# Minibinder interface with a Telluribacter DUF1801 protein

The target is a DUF1801 domain-containing protein from Telluribacter.

Target sequence: METTPYEYIEKQNPHVRGILFTMLGVIQTADEGISCRMNWGIPFFYFRGSSWCYLAFVKKWNCVEIGFTRGHLLPNNSGILLDRGRNTVRSIAFSSLQDFYSREEAVREVIQEALLLDISDTNYRPQIPR

Starting binder: MSEEEKLEEEKKAFERARELARKLEKAKTSREAHQLLIAAKDLYDKAKRLDLSEDVYDEIRFLAYKIYDLKEKLKEEEARQ

Backbone model:
């Protein structure tokens, strides 16, 4: 029996839940073609048949993260992408909604750059299902 | 914001959410559902900025989940056409 993205978000404490839901909205409304479903126990987002980012509460860092599965290919012009010792994944971390509001333009720019990357590379298939 | 102003803003938020729910019942395309999703997101963001009650947040989130489900259903149907 699989947890849905909604169940994942709703089970978090109110502070985390608010951040997760706000980021769900930011990601989902970036393009009409984006869909969301659970993968690896967290919400994953798909565009043109391929996953391109995920949304999770990261207990180790006590923050919500948007992780970009091909993040290493993204320009980090604003410096908000963290590698945390990972080869390909890069993420943006939020400990509060203020972290998002203060960086909103940069966050939206990274999302658009990630979507553009998927358009330019239709043959790329990460190892993450669908 | 005063307690009276906050209560009035909460009433407006609930009324807006119910209006979106009625529009959702009439939505026939994934594009229409997507526009409702944007509206629900904007309503949620406003409610958070005004520090409204958890009841308001709950109402908007569950509305948005229904919108997500309908949008995905309509996208699948449209892809078969």
């Amino acid at each position: 029996m699989e947890t849905t993205p909604y169940e994942y978000i709703e089970k978090q404490n109110p502070h985390v839940r608010g951040i997760l839901f706000t980021m769900l909205g930011v990601i989902q409304t970036a393009d009409e073609g984006i869909s969301c479903r659970m993968n690896w126990g967290i919400p994953f987002f798909y565009f043109r048949g391929s996953s391109w980012c995920y949304l999770a509460f990261v207990k180790k860092w006590n923050c919500v993260e948007i992780g970009f599965t091909r993040g290493h290919l993204l320009p980090n012009n604003s410096g908000i992408l963290l590698d945390r010792g990972r080869n390909t994944v890069r993420s943006i971390a939020f400990s509060s909604l203020q972290d998002f509001y203060s960086r909103e333009e940069a966050v939206r720019e990274v999302i658009q750059e990630a979507l553009l990357l998927d358009i330019s590379d239709t043959n790329y298939r990460p190892q993450i299902p669908r | 914001m005063s307690e009276e102003e906050k209560l009035e803003e909460e009433k407006k938020a609930f009324e807006r959410a119910r209006e979106l729910a009625r529009k959702l019942e009439k939505a026939k395309t994934s594009r229409e559902a997507h526009q409702l999703l944007i509206a629900a997101k904007d309503l949620y963001d406003k409610a958070k900025r005004l520090d409204l009650s958890e009841d308001v947040y709950d109402e908007i989130r569950f509305l948005a989940y229904k919108i997500y489900d309908l949008k995905e259903k309509l996208k699948e149907e449209e892809a078969r056409q």

All structures here are modelled, and every statement about binding is a prediction drawn from those models, not a measurement.

## The middle of binder helix 2

The first variant carries Asp45→Thr, at a binder residue that only grazes target Thr22 and Tyr101. Predicted binding is reduced, and the starting binder remains the working design. The model cannot place the variant reliably, which such faint original contacts do not explain.

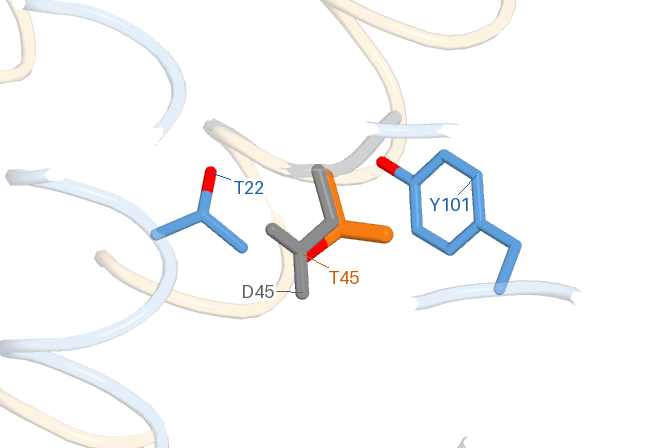
Asp45→Thr overlaid on the earlier pose near target Thr22 and Tyr101, with the old side chain gray, the new one orange and target residues blue. In every panel, a dashed line is a polar contact in that particular model; the discussion ignores those that don't recur across predictions.

Ser30→Ala and Lys41→Leu come together in helix 2. Ser30 has no lasting target contact, while Lys41 lies against target Gly25, Val26 and Thr29, close to the like charge of Arg108. The calculation strongly favors the pair, which enters the working design. Ala30 stays out of contact, Leu41 rests on target Phe21 and Gly25, and binder Asp45 gains a hydrogen bond to target Tyr101. Relief of charge repulsion is a plausible reason, though neither edit is tested alone.

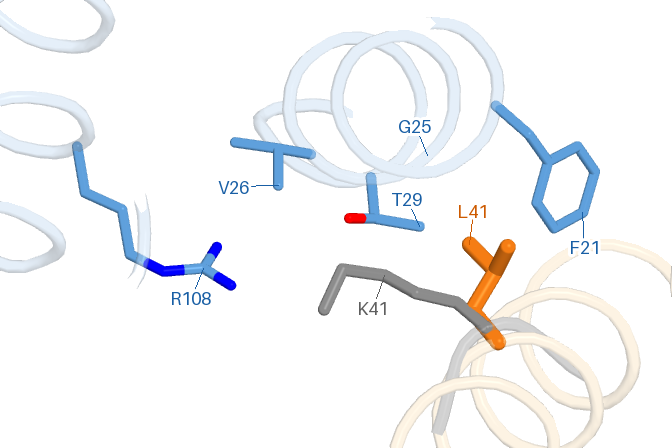
Lys41→Leu with target Phe21, Gly25, Val26, Thr29 and Arg108.

## Around target Phe21 and Glu10

The next edits are Tyr44→Ile in helix 2 and Tyr65→Val in helix 3. Both tyrosines touch target Phe21, and Tyr65 also meets Tyr6 and hydrogen-bonds to Glu10. This variant ranks far lower and is dropped. No dependable binding mode emerges. Short, branched side chains may fail to cover the surface the rings did, but either edit could be responsible.

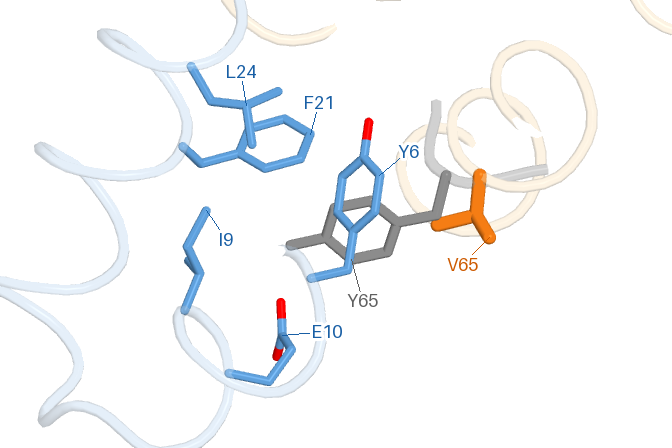
Tyr65→Val with target Tyr6, Ile9, Glu10, Phe21 and Leu24.

Arg61→Lys alters a helix 3 residue that forms a salt bridge with target Glu10 and leans on Phe21 and the like-charged Arg17. Predicted binding falls sharply, so Arg61 stays. The variant's placement is uncertain. Since lysine keeps the charge, arginine's flat guanidinium group, which can both stack and hydrogen-bond, probably matters.

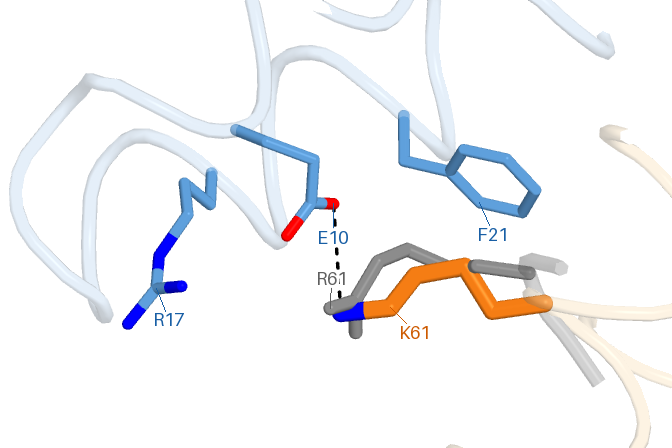
Arg61→Lys with target Glu10, Arg17 and Phe21.

## The target's Glu32 loop and Glu10 edge

His34→Phe changes a helix 2 residue lying against target Thr29 and Glu32. Predicted binding is greatly improved, and Phe34 joins the working design. The new ring keeps those contacts and adds Asp31, while binder Lys71 and Lys75 now hydrogen-bond to the target backbone at Ile34 and Gly33, respectively. A larger, nonpolar ring likely covers this loop better.

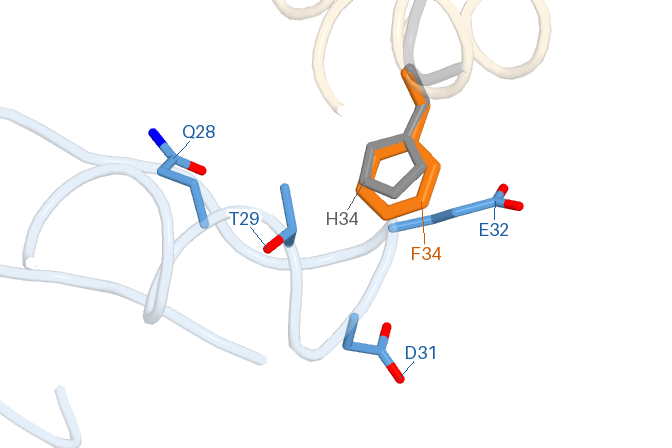
His34→Phe with target Gln28, Thr29, Asp31 and Glu32.

In helix 3, Phe62→Leu replaces a ring that touches target Glu10. Predicted binding is essentially unchanged, and the working design keeps Phe62. Leucine makes no persistent target contact, suggesting that the ring contributes little.

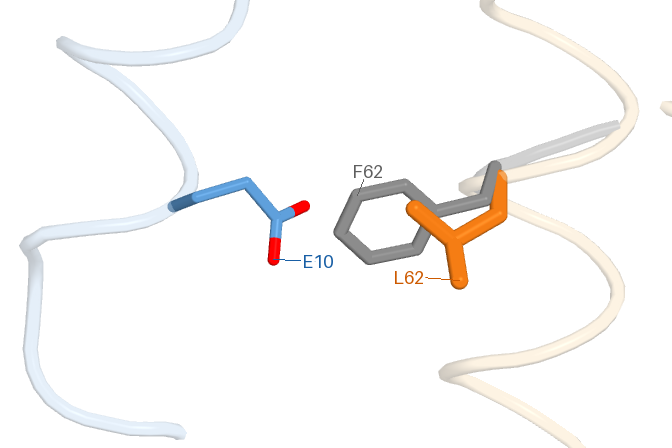
Phe62→Leu with target Glu10.

Arg31→Trp edits the helix 2 residue that forms a salt bridge with target Glu32. The calculation disfavors it, and it is set aside. The binder settles elsewhere, with Trp31 against target Ile42, Ala56 and Val58 and a backbone hydrogen bond to Trp40. Binder Leu37 leaves target Thr29, and binder Tyr68 leaves target Tyr6. The salt bridge may help hold the original position, whereas tryptophan seeks a nonpolar patch.

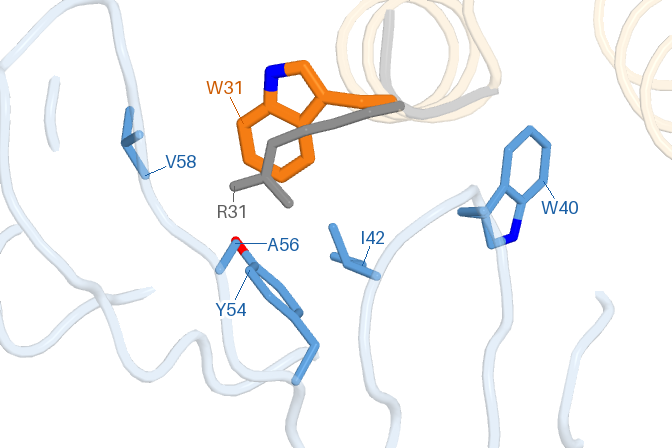
Arg31→Trp with target Trp40, Ile42, Tyr54, Ala56 and Val58, the old binder overlaid on the new pose.

Glu72→Tyr changes a helix 3 residue in contact with target Ser35. The variant ranks much lower and is not kept. Tyr72 finds no stable partner, and binder Lys75 loses its hydrogen bond to target Gly33, although binder Lys71 gains one to the backbone of target Glu32. A bulky ring may fit poorly beside this loop.

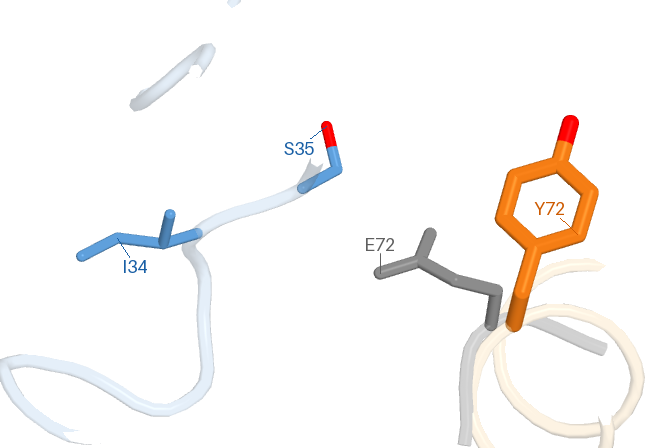
Glu72→Tyr with target Ile34 and Ser35.

## Across binder helices 2 and 3

Glu54→Met is paired with Arg61→Lys in helix 3. Glu54 brushes target Pro14 and Arg17, and Arg61 contacts Glu10, Arg17 and Phe21. Predicted binding is greatly reduced, and neither edit is adopted. Met54 has no regular contact. Lys61 keeps the Glu10 salt bridge and touches Phe21 but no longer rests on Arg17, while binder Asp45 and Arg49 lose target Tyr101. Lysine alone is already disfavored, so it could account for the drop.

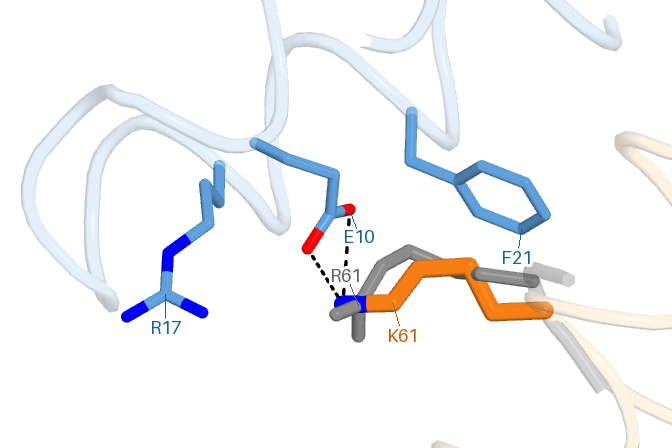
Arg61→Lys with target Glu10, Arg17 and Phe21.

Another variant combines Arg49→Gln in helix 2, where arginine lies against target Tyr101, with Ala64→Ile in helix 3, where alanine touches target Phe21. The calculation strongly disfavors it, leaving the working design as it is. The model settles on no trustworthy arrangement. Isoleucine may crowd Phe21, although the two edits cannot be separated.

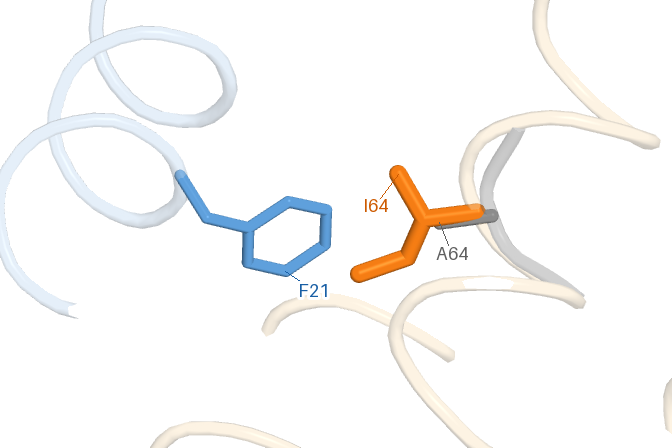
Ala64→Ile overlaid on the earlier pose, with target Phe21.

Phe34→Met and Glu72→Phe flank the target loop, with Phe34 covering target Thr29, Asp31 and Glu32, and Glu72 touching Ser35. The pair ranks far lower and is discarded. Its position on the target is unresolved. Flexible methionine may be a poor substitute for the ring, and phenylalanine at 72 may share tyrosine's difficulty there.

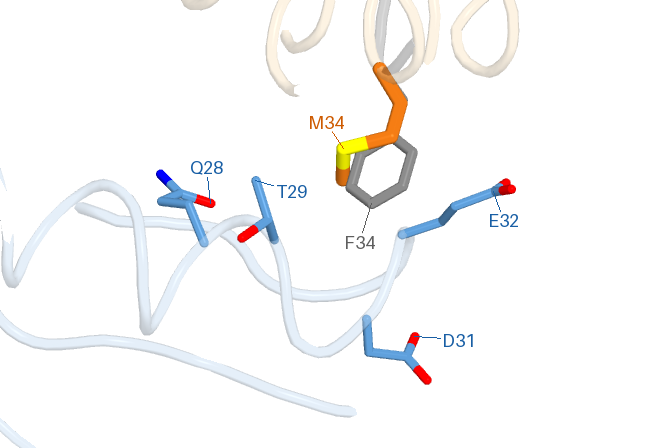
Phe34→Met overlaid on the earlier pose, with target Gln28, Thr29, Asp31 and Glu32.

## Along target Tyr101 and Gly25

Lys48→Ser in helix 2 comes with Asp55→Glu in helix 3. Lys48 skims target Leu97 and Tyr101, and Asp55 has no consistent contact. Predicted binding is improved, and both edits are carried forward. Ser48 hydrogen-bonds to target Tyr101 as binder Asp45 stops doing so, and binder Arg49 gains a salt bridge with target Glu104. Glu55 stays unengaged, and binder Glu72 loses target Ser35. The shorter serine may let helix 2 sit better, but its contribution is not isolated.

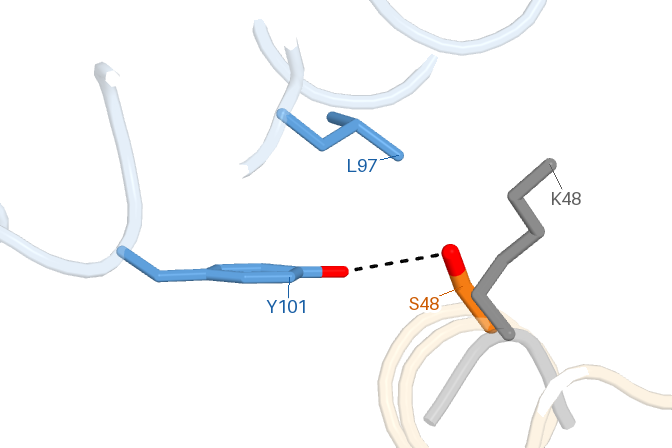
Lys48→Ser with target Leu97 and Tyr101.

Leu41→His revisits the binder residue over target Phe21 and Gly25. It ranks higher and becomes part of the working design. Histidine touches the same residues, so the contacts do not explain the gain. A flat, mostly uncharged ring may suit the surface that glycine leaves open.

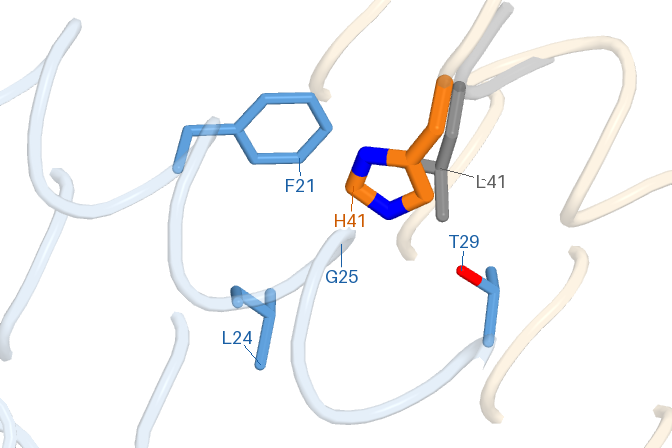
Leu41→His with target Phe21, Leu24, Gly25 and Thr29.

## Around target Thr29, Tyr6 and Glu104

Phe34→Ser and Tyr65→Ile replace the binder rings that cover the target's Glu32 loop and its Tyr6, Glu10 and Phe21 patch, respectively. Predicted binding drops steeply, and both rings stay. The binder moves, leaving Ser34 without a partner and Ile65 against target Tyr54. Binder Glu54 also loses a salt bridge with target Arg17. Losing the ring at 34 is a likely contributor, given its earlier benefit.

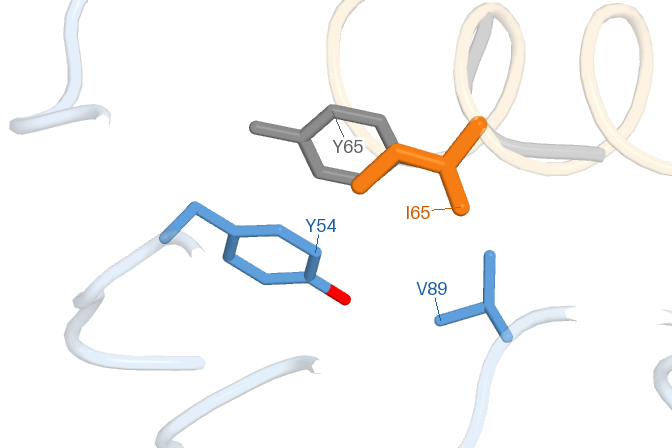
Tyr65→Ile with target Tyr54 and Val89, the old binder overlaid on the new pose.

Arg49→Leu acts on the binder residue that touches target Tyr101 and pairs with Glu104. The ranking hardly moves, and Arg49 is retained. Leucine only brushes Tyr101, so the salt bridge appears dispensable, as solvent-exposed ones often are.

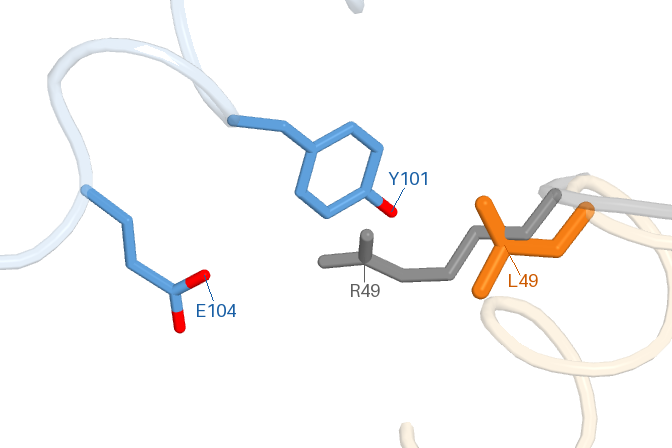
Arg49→Leu with target Tyr101 and Glu104.

Phe34→Arg and Arg49→Tyr change both ends of helix 2's contact surface, at target Thr29, Asp31 and Glu32 and at target Tyr101 and Glu104. The variant is heavily disfavored by the calculation and is not taken up. The binder repositions, with Arg34 hydrogen-bonding to the target backbone at Gln28, Asp31 and Ile34, and Tyr49 out of contact. Binder Glu54 and Arg61 lose their hold on target Arg17. The new hydrogen bonds apparently do not compensate for the disrupted fit.

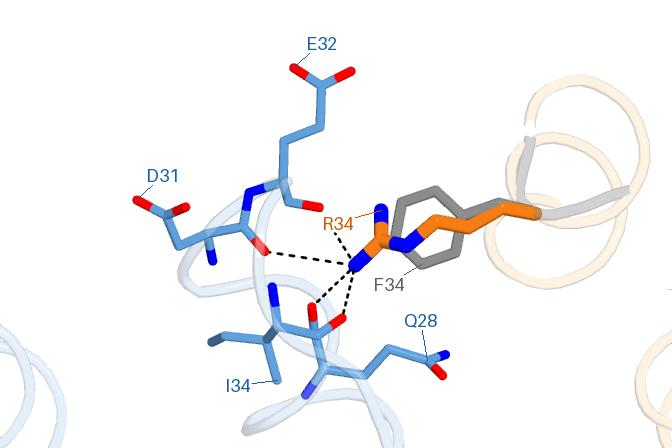
Phe34→Arg with target Gln28, Asp31, Glu32 and Ile34, the old binder overlaid on the new pose.

Glu59→Tyr and Tyr65→Glu both fall in helix 3. Glu59 has no sustained target contact, while Tyr65 meets target Tyr6, Glu10 and Phe21. Predicted binding is about the same, and the working design stands. Tyr59 remains unengaged and Glu65 touches only Tyr6, but binder Leu37 and His41 now reach target Gln28. Those contacts may offset the losses, so a ring at 65 does not seem essential.

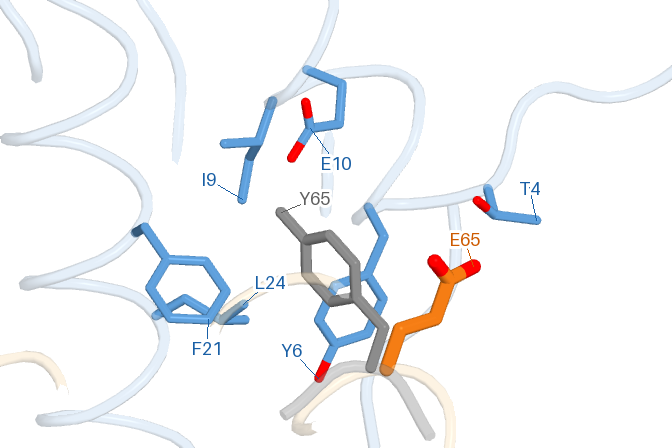
Tyr65→Glu with target Thr4, Tyr6, Ile9, Glu10, Phe21 and Leu24.

## The resulting design

The best design carries Ser30→Ala, His34→Phe, Lys41→His, Lys48→Ser and Asp55→Glu. It ranks far above the start, with a confidently predicted interface.

Final binder: MSEEEKLEEEKKAFERARELARKLEKAKTAREAFQLLIAAHDLYDKASRLDLSEEVYDEIRFLAYKIYDLKEKLKEEEARQ

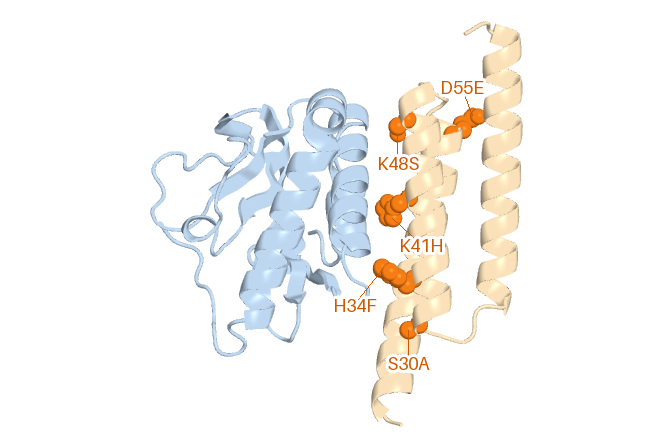
The final complex, with the target pale blue, the binder pale orange and side chains that differ from the start as orange spheres.

## What the target wants

The predictions favor a binder that surrounds target Phe21 and covers the loop after Thr29. On binder helix 2, that means phenylalanine at 34, arginine at 31 to pair with target Glu32, and histidine at 41, ahead of leucine and the original lysine. Serine at 48 is favored, though only tested with Glu55.

On helix 3, position 61 needs arginine, and lysine does not substitute. Binder Tyr44, Ala64 and Tyr65 complete the modelled contacts with target Phe21, though none is edited alone. Binder Tyr68 and Lys71, both untested, engage the target's Tyr6 patch and loop backbone, respectively. Positions 49 and 62 tolerate leucine without predicted gain.

The calculations argue against tryptophan at 31, threonine at 45 and aromatic rings at 72. Variants that replace Phe34 or put β-branched residues at 44, 64 or 65 also rank far lower, but each carries a second edit, so those warnings are less certain.